A nanobody against an HTH LytTR-type domain

The nanobody covered a patch of helix, strand and loop on an HTH LytTR-type domain-containing protein from an unclassified Flavihumibacter. The patch was rich in arginine and lysine, with some nonpolar surface between them. All structures and binding outcomes described here were computed, and none was measured.

Target sequence: MDTALVLLCIQRRLHKINVQEILFLKASGRYCTLHTDSKKIKMLLNLGKLSQQLPARHFSRVHRGYLVAWEKIKQITSKWILIGNEKIPLTRGGRKILFQLLSC

Starting nanobody, numbered sequentially along the chain: QVQLVESGGGLVQAGGSLRLSCVVSGSISGGYVMGWYRQAPGKQRELVAAINDGGITSYVDSVKGRFTISKDNAKKTVYLQMNSLKPEDTADYFCNLDYDDSDDDEVWGQGTQVTVSS

A model of the two together, with the target as the first chain:
Amino acid sequence: MDTALVLLCIQRRLHKINVQEILFLKASGRYCTLHTDSKKIKMLLNLGKLSQQLPARHFSRVHRGYLVAWEKIKQITSKWILIGNEKIPLTRGGRKILFQLLSC
Amino acid sequence: QVQLVESGGGLVQAGGSLRLSCVVSGSISGGYVMGWYRQAPGKQRELVAAINDGGITSYVDSVKGRFTISKDNAKKTVYLQMNSLKPEDTADYFCNLDYDDSDDDEVWGQGTQVTVSS
């Protein structure tokens, strides 16, 4: 059952996030921004460390700075994906996993 | 230095099964993507199946339902179970290691031949 909640400690407060609401996470310097359908949550966490806390079956690293919920992808090409309103570059390794979506 | 060693190829009758193994020696980092490619004589190498660090799999349409990629993290091994084999599956099969955050560190195995007779 993938109703797992991620507990995030941001400025000494705990936030519960439903994994099904997450579109992607974006790294920006020392920060990682979690994008949902309705909001953005900025966190002082490393993207790599945070990705280990998420259910791996639903998320793919498609670029150094991005971890995406692959079921939320709107459009995909050989070079980039569209998720939410963000156009995210796609690495060779990421493309191999999303290969099925490219064959359309 | 990472190395990939394939095994399990051979000669098999159409309709038969084979299981390919790819053993990883050396250290690999998180975010890896491993896969099987094949190359028939006179053809370009093509991706057959891939599996990432998190266990997400991908397959080319021609093998869906017949081939299964899997991994055993304790043995550092990736498998390709090939069922219902057809003569058109005849090829040299290569194990591949890549990463989802960079294009810089791809590794290939030496290959293992699969021959499917009619």

Initially, the binder's Tyr37, Asn96, Asp98 and Glu106 surrounded the target's Lys96, and its Val33, Asn52, Ile56 and Ser58 lay against the target's Ile97. The acidic CDR3 also reached the target's Arg61, Arg64, Thr91 and Arg92. Each candidate was made from the running best, at first this starting design, and mutations always refer to the binder.

The first candidate, D104E, lengthened a CDR3 aspartate that only grazed the target's Arg92. Computed against the running best, it was negative for binding. No reliable pose emerged, and so faint an original contact did not explain the loss.

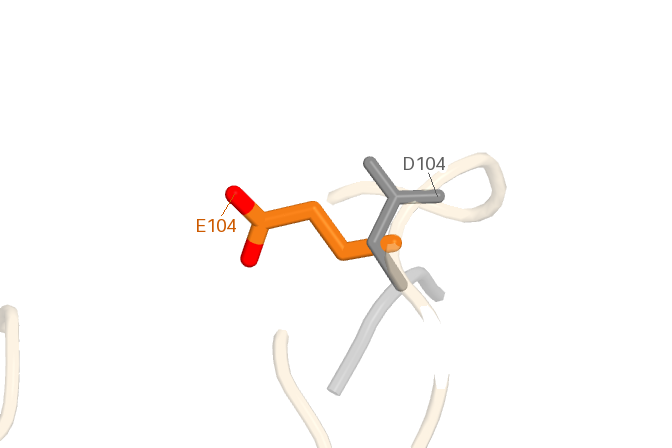
D104E, with no target residue near enough to draw; close-ups show old side chains in gray, new ones in orange and target residues in blue. The close-ups each come from a single predicted structure, whose polar contacts are dashed; the text follows the consensus of the predictions, so the two can differ.

S58G/Y59N/D98S changed CDR2's Ser58 and Tyr59, which hydrogen-bonded to the target's Lys96 backbone and Gln100 respectively, and CDR3's Asp98, which formed salt bridges with its Arg92 and Lys96. This binder was predicted to engage less tightly than the running best. Its placement was uncertain. Losing the serine hydroxyl or the aspartate charge could each have mattered.

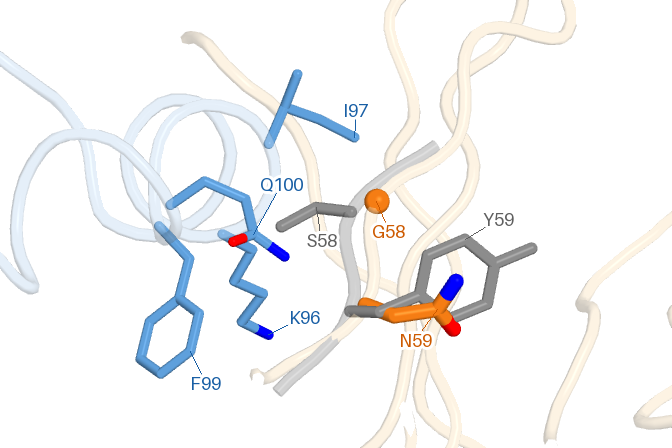
S58G/Y59N laid onto the earlier pose, near the target's Lys96, Ile97 and Gln100.

D101E extended a CDR3 side chain resting against the target's Arg64. Predicted binding was lower, and the complex was not confidently modelled. The charge was unchanged, so the extra length may have fitted poorly.

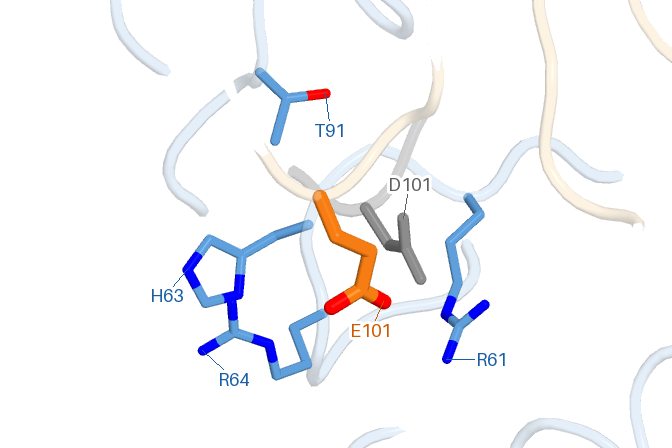
D101E laid onto the earlier pose, near the target's Arg61, His63 and Arg64.

D104W put a bulky aromatic at the CDR3 position that skimmed the target's Arg92. Carrying it, the nanobody was probably a weaker binder, by the prediction. No dependable pose was found. Both larger residues had now fared worse in the starting loop, for reasons the contacts left open.

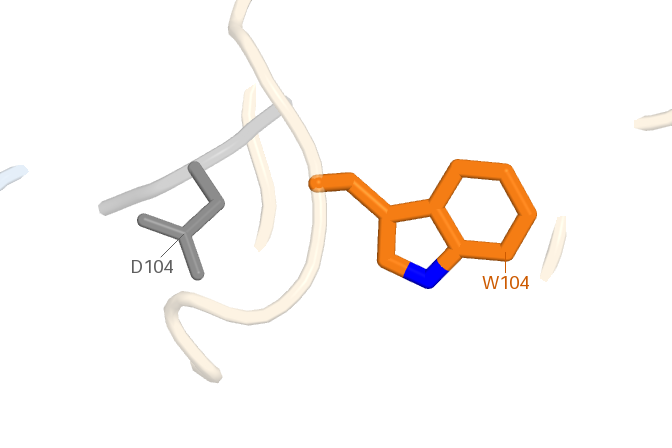
D104W laid onto the earlier pose, with no target residue near enough to draw.

D101W replaced the aspartate beside the target's Arg64 with an indole ring. The computed effect on binding was negative, with no trustworthy placement. Tryptophan can stack on arginine, but this result and D101E together suggested that the position preferred a short side chain.

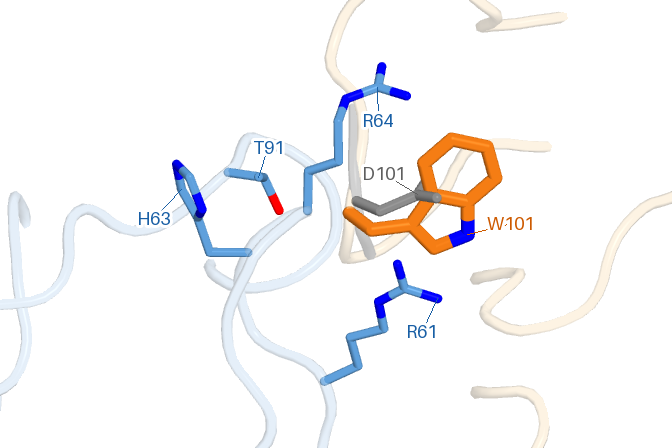
D101W with the target's Arg61, His63, Arg64 and Thr91.

N96G removed the CDR3 amide that hydrogen-bonded to the target's Lys96. The binder bearing it was expected to hold the target less tightly. Its pose was unresolved. Glycine likely deprived the lysine of a polar partner and may have loosened the base of the loop.

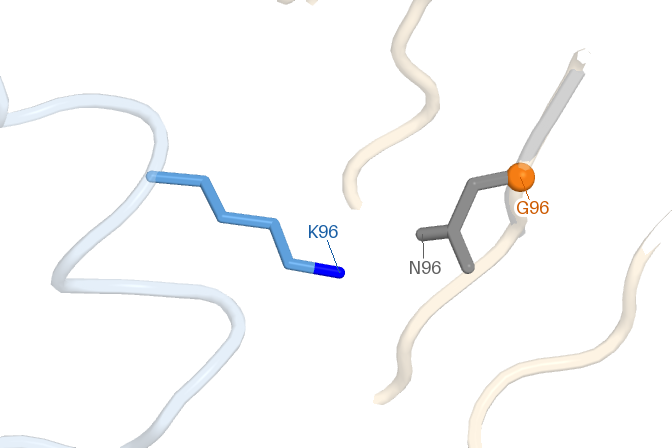
N96G laid onto the earlier pose, beside the target's Lys96.

I56F/S58P/E106D altered Ile56, which lay on the target's Arg57 and Ile97, Ser58, bonded to its Lys96 backbone, and Glu106, paired with its Arg92 and Lys96. Modelled binding fell, and no firm pose remained. Proline has no hydroxyl, aspartate has less reach and phenylalanine needs more room, so any of them could have been responsible.

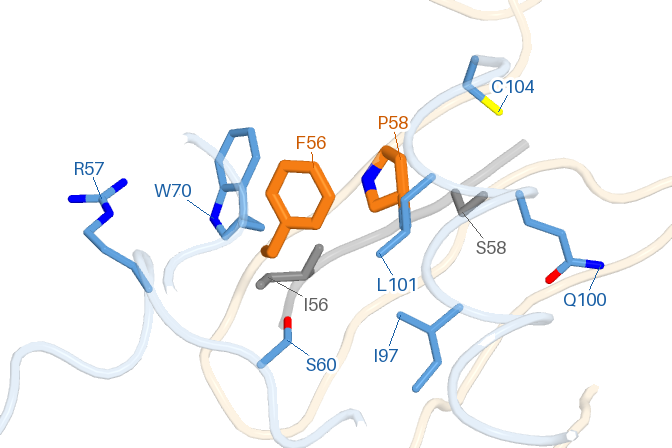
I56F/S58P with target residues including Arg57, Ile97, Gln100 and Leu101.

Y99R/S102N/D103E changed CDR3's Tyr99 and Ser102, both marginally touching the target's Thr91, and Asp103, which hydrogen-bonded with its Arg92. The prediction was for a weaker binder, and its position was uncertain. The added arginine may have been repelled by the basic patch, though no mutation was isolated.

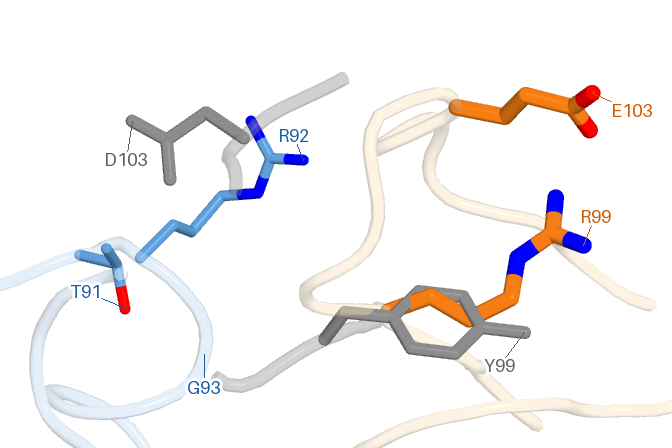
Y99R/D103E laid onto the earlier pose, near the target's Thr91, Arg92 and Gly93.

M34D/D100L/S102D replaced CDR1's Met34, which had no steady target contact, Asp100, which touched the target's Arg61 and bonded through its backbone to Thr91, and Ser102, at the edge of that threonine. The computed effect was positive for binding, and this became the running best. Leu100 nestled among the target's Arg61, His63, Arg64, Thr91 and Gly93, with a backbone-to-backbone hydrogen bond to Arg64. Asp102 hydrogen-bonded to the target's His63, while Asp34 made no steady contact. The binder's Asp53 also gained a salt bridge to Arg61, and its Ile56 shifted from Arg57 to Leu101. Leucine plausibly suited the nonpolar stems of the arginines, although the credit could not be divided.

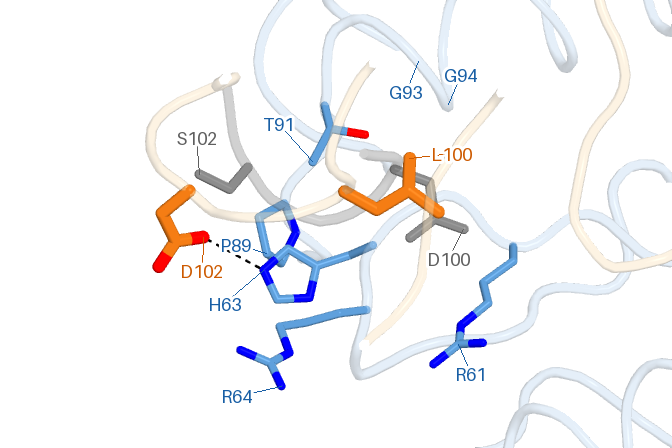
D100L/S102D, with the old binder laid onto the new pose, near the target's Arg61, His63, Arg64 and Thr91.

G31P/V33T/D104E changed CDR1's Gly31, which brushed the target's Arg61 and Arg64, and Val33, which lay on its Gly93 and Ile97. It also changed Asp104, by now touching the target's Thr91 and hydrogen-bonded with Arg92. This binder was predicted to engage far more tightly and became the running best. Pro31 rested against both arginines, Thr33 added a hydrogen bond to the Gly93 backbone, and Glu104 kept the aspartate's contacts. The binder's Asp53 lost its salt bridge. The new CDR1 contacts were a plausible source of the gain. D104E had fared worse alone, so either its setting had changed or its companions outweighed it.

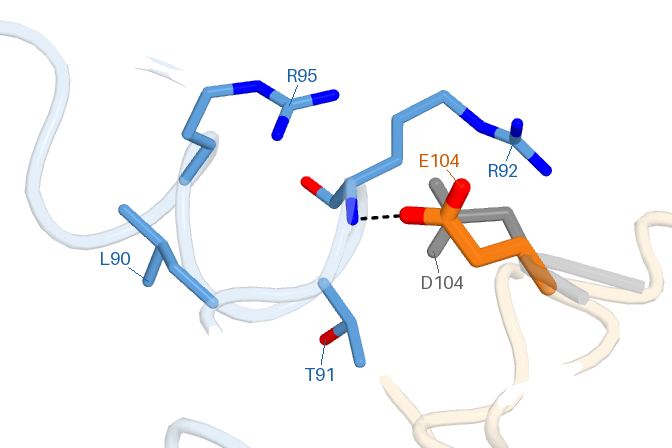
D104E with the target's Leu90, Thr91, Arg92 and Arg95.

P31V/N52K/D102Y replaced Pro31 on the target's Arg61 and Arg64, Asn52 on its Ile97, and Asp102, bonded to its His63. Predicted binding was far lower, with no credible pose. Adding a positive charge while removing a negative one probably suited this basic surface poorly, and the proline ring was lost too.

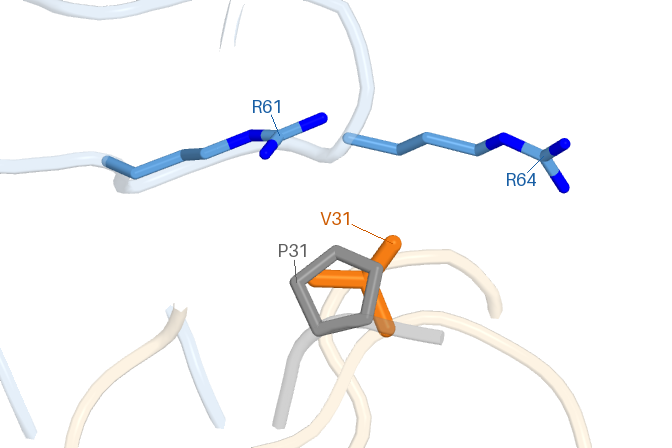
P31V with the target's Arg61 and Arg64.

N52D put a charge on the CDR2 residue lying against the target's Ile97. Carrying it, the nanobody was modelled as a weaker binder. Asp52 kept that contact, the binder's Thr33 traded packing for a backbone hydrogen bond at the target's Lys96, and its Leu47 reached the target's Phe99. These shifts did not explain the loss, but burying a charge beside isoleucine may have been costly.

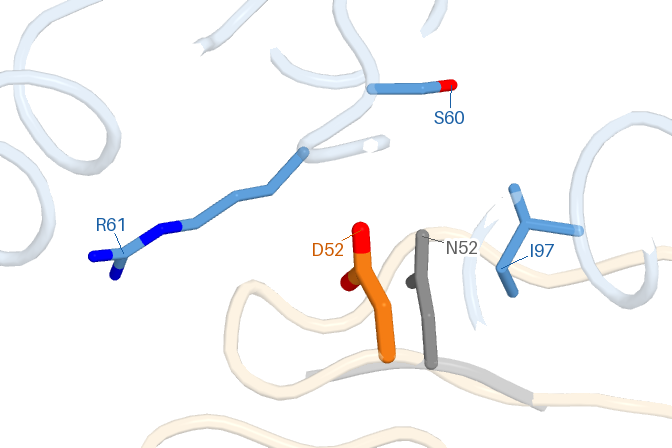
N52D with the target's Ser60, Arg61 and Ile97.

T33V/L100I/E106I altered Thr33, bonded to the target's Gly93 backbone, Leu100, seated by its Arg61 and His63, and Glu106, paired with its Arg92. The computed effect was strongly negative, and the binder could not be placed reliably. Valine lacked the hydroxyl and Ile106 the charge, while Ile100 branched nearer the backbone than leucine; each might have contributed.

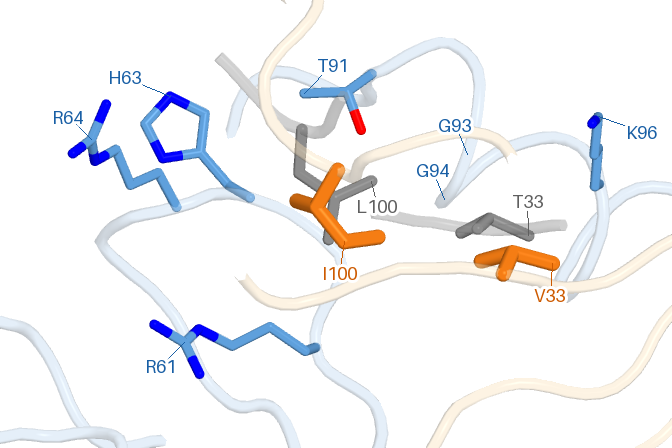
T33V/L100I with target residues including Arg61, His63, Gly93 and Lys96.

Y59W/N96K/L100D changed Tyr59, now only skimming the target's Gln100, Asn96, bonded to its Lys96, and Leu100, lodged by its Arg61 and His63. This binder was expected to engage far less tightly. No convincing pose emerged. Setting lysine against lysine and giving up the leucine's nonpolar surface were both likely costs.

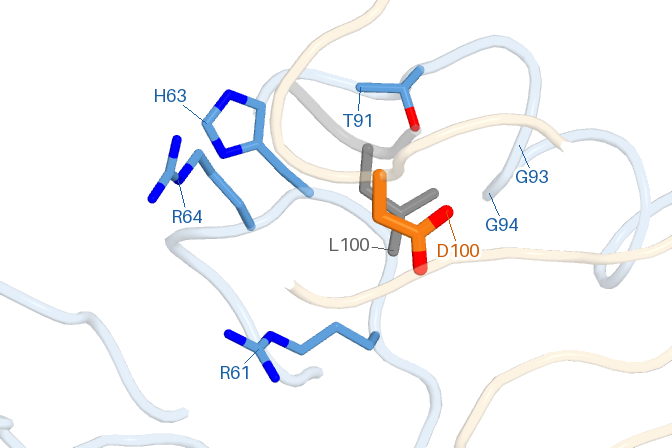
L100D laid onto the earlier pose, near the target's Arg61, His63 and Arg64.

P31A/D102S/E106L replaced the binder's contacts with the target's Arg61 and Arg64, His63, and Arg92, respectively. Modelled binding dropped sharply, and the pose was uncertain. Removing acids from a basic interface while shrinking the proline could account for it, though the effects were inseparable.

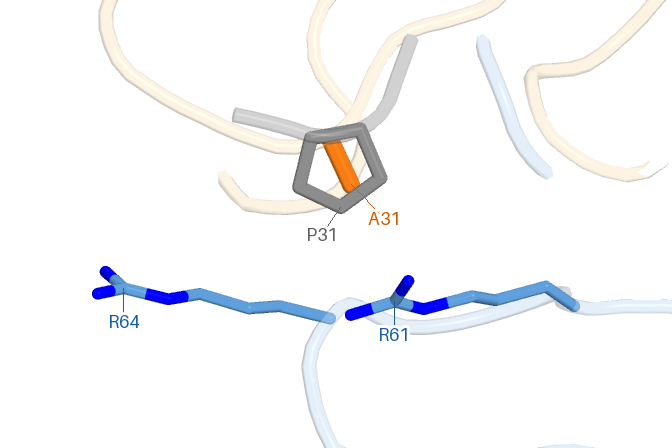
P31A with the target's Arg61 and Arg64.

G54T added a side chain to a CDR2 glycine at the fringe of the target's Ala56. Carrying it, the nanobody was predicted to be a stronger binder, and it became the running best. Thr54 still only grazed Ala56, while Thr33 and Glu106 lost some packing on the target's Lys96 and Arg92, respectively. The contacts did not explain the gain; threonine may have steadied the loop.

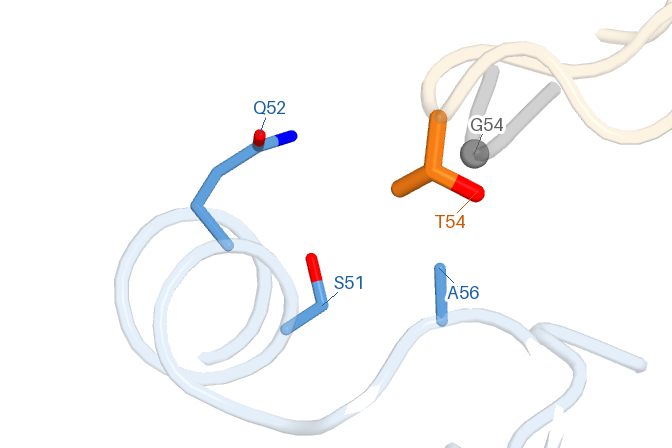
G54T with the target's Ser51, Gln52 and Ala56.

P31V/N52D/I56G changed Pro31 on the target's Arg61 and Arg64, Asn52 on its Ile97, and Ile56, which covered its Ala56, Ile97 and Leu101. The computed effect was negative for binding. Asp52 hydrogen-bonded to the target's Arg61 backbone, but Val31 and Gly56 made only faint contacts, and the binder's Tyr37 and Ser58 lost their hydrogen bonds to Lys96. The lost packing and bonds probably outweighed the additions.

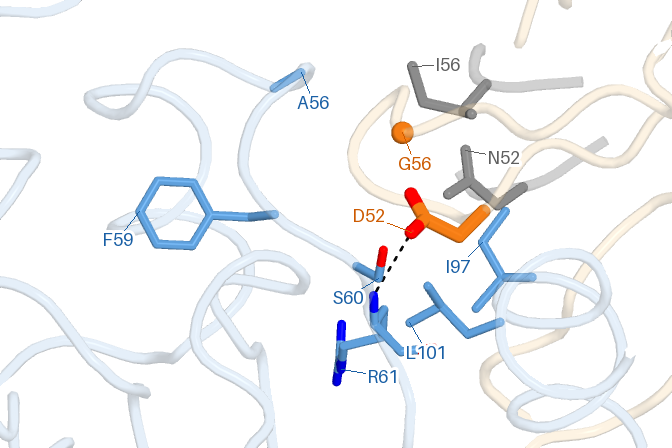
N52D/I56G with target residues including Ala56, Arg61, Ile97 and Leu101.

The overall best design carried G31P/V33T/M34D/G54T/D100L/S102D/D104E. It was predicted to bind far better than the start, with moderate confidence in the modelled interface.

Final sequence: QVQLVESGGGLVQAGGSLRLSCVVSGSISGPYTDGWYRQAPGKQRELVAAINDTGITSYVDSVKGRFTISKDNAKKTVYLQMNSLKPEDTADYFCNLDYLDDDEDEVWGQGTQVTVSS

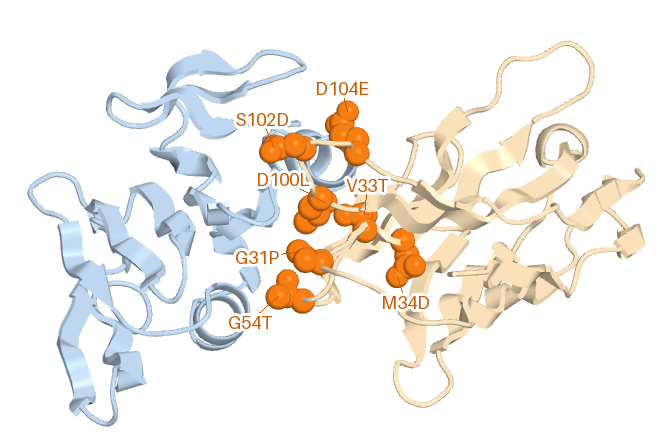
The final complex, with the target pale blue, the binder pale orange and side chains that differ from the start as orange spheres.

The predictions favored polar and acidic partners for the target's Lys96 and Arg92. The binder's Tyr37, Asn96 and Asp98 held the lysine, Ser58 bonded to its backbone, and Asp98, Glu104 and Glu106 formed salt bridges with the arginine. At the target's Arg61 and Arg64, the favored design instead used nonpolar Pro31 and Leu100, with Asp102 bonded to nearby His63. The target's Gly93 backbone took a small hydrogen-bond donor, Thr33, while its Ala56, Ile97 and Leu101 suited aliphatic Ile56, with neutral Asn52 alongside. Threonine was preferred to glycine at binder position 54.

The predictions disfavored a charge at binder position 52, glycine at 96 and, in the starting loop, larger residues at 101. Candidates that added positive charge, replaced Glu106 or gave up Pro31 or Leu100 also fared worse, but those lessons were less certain because the mutations always came in groups.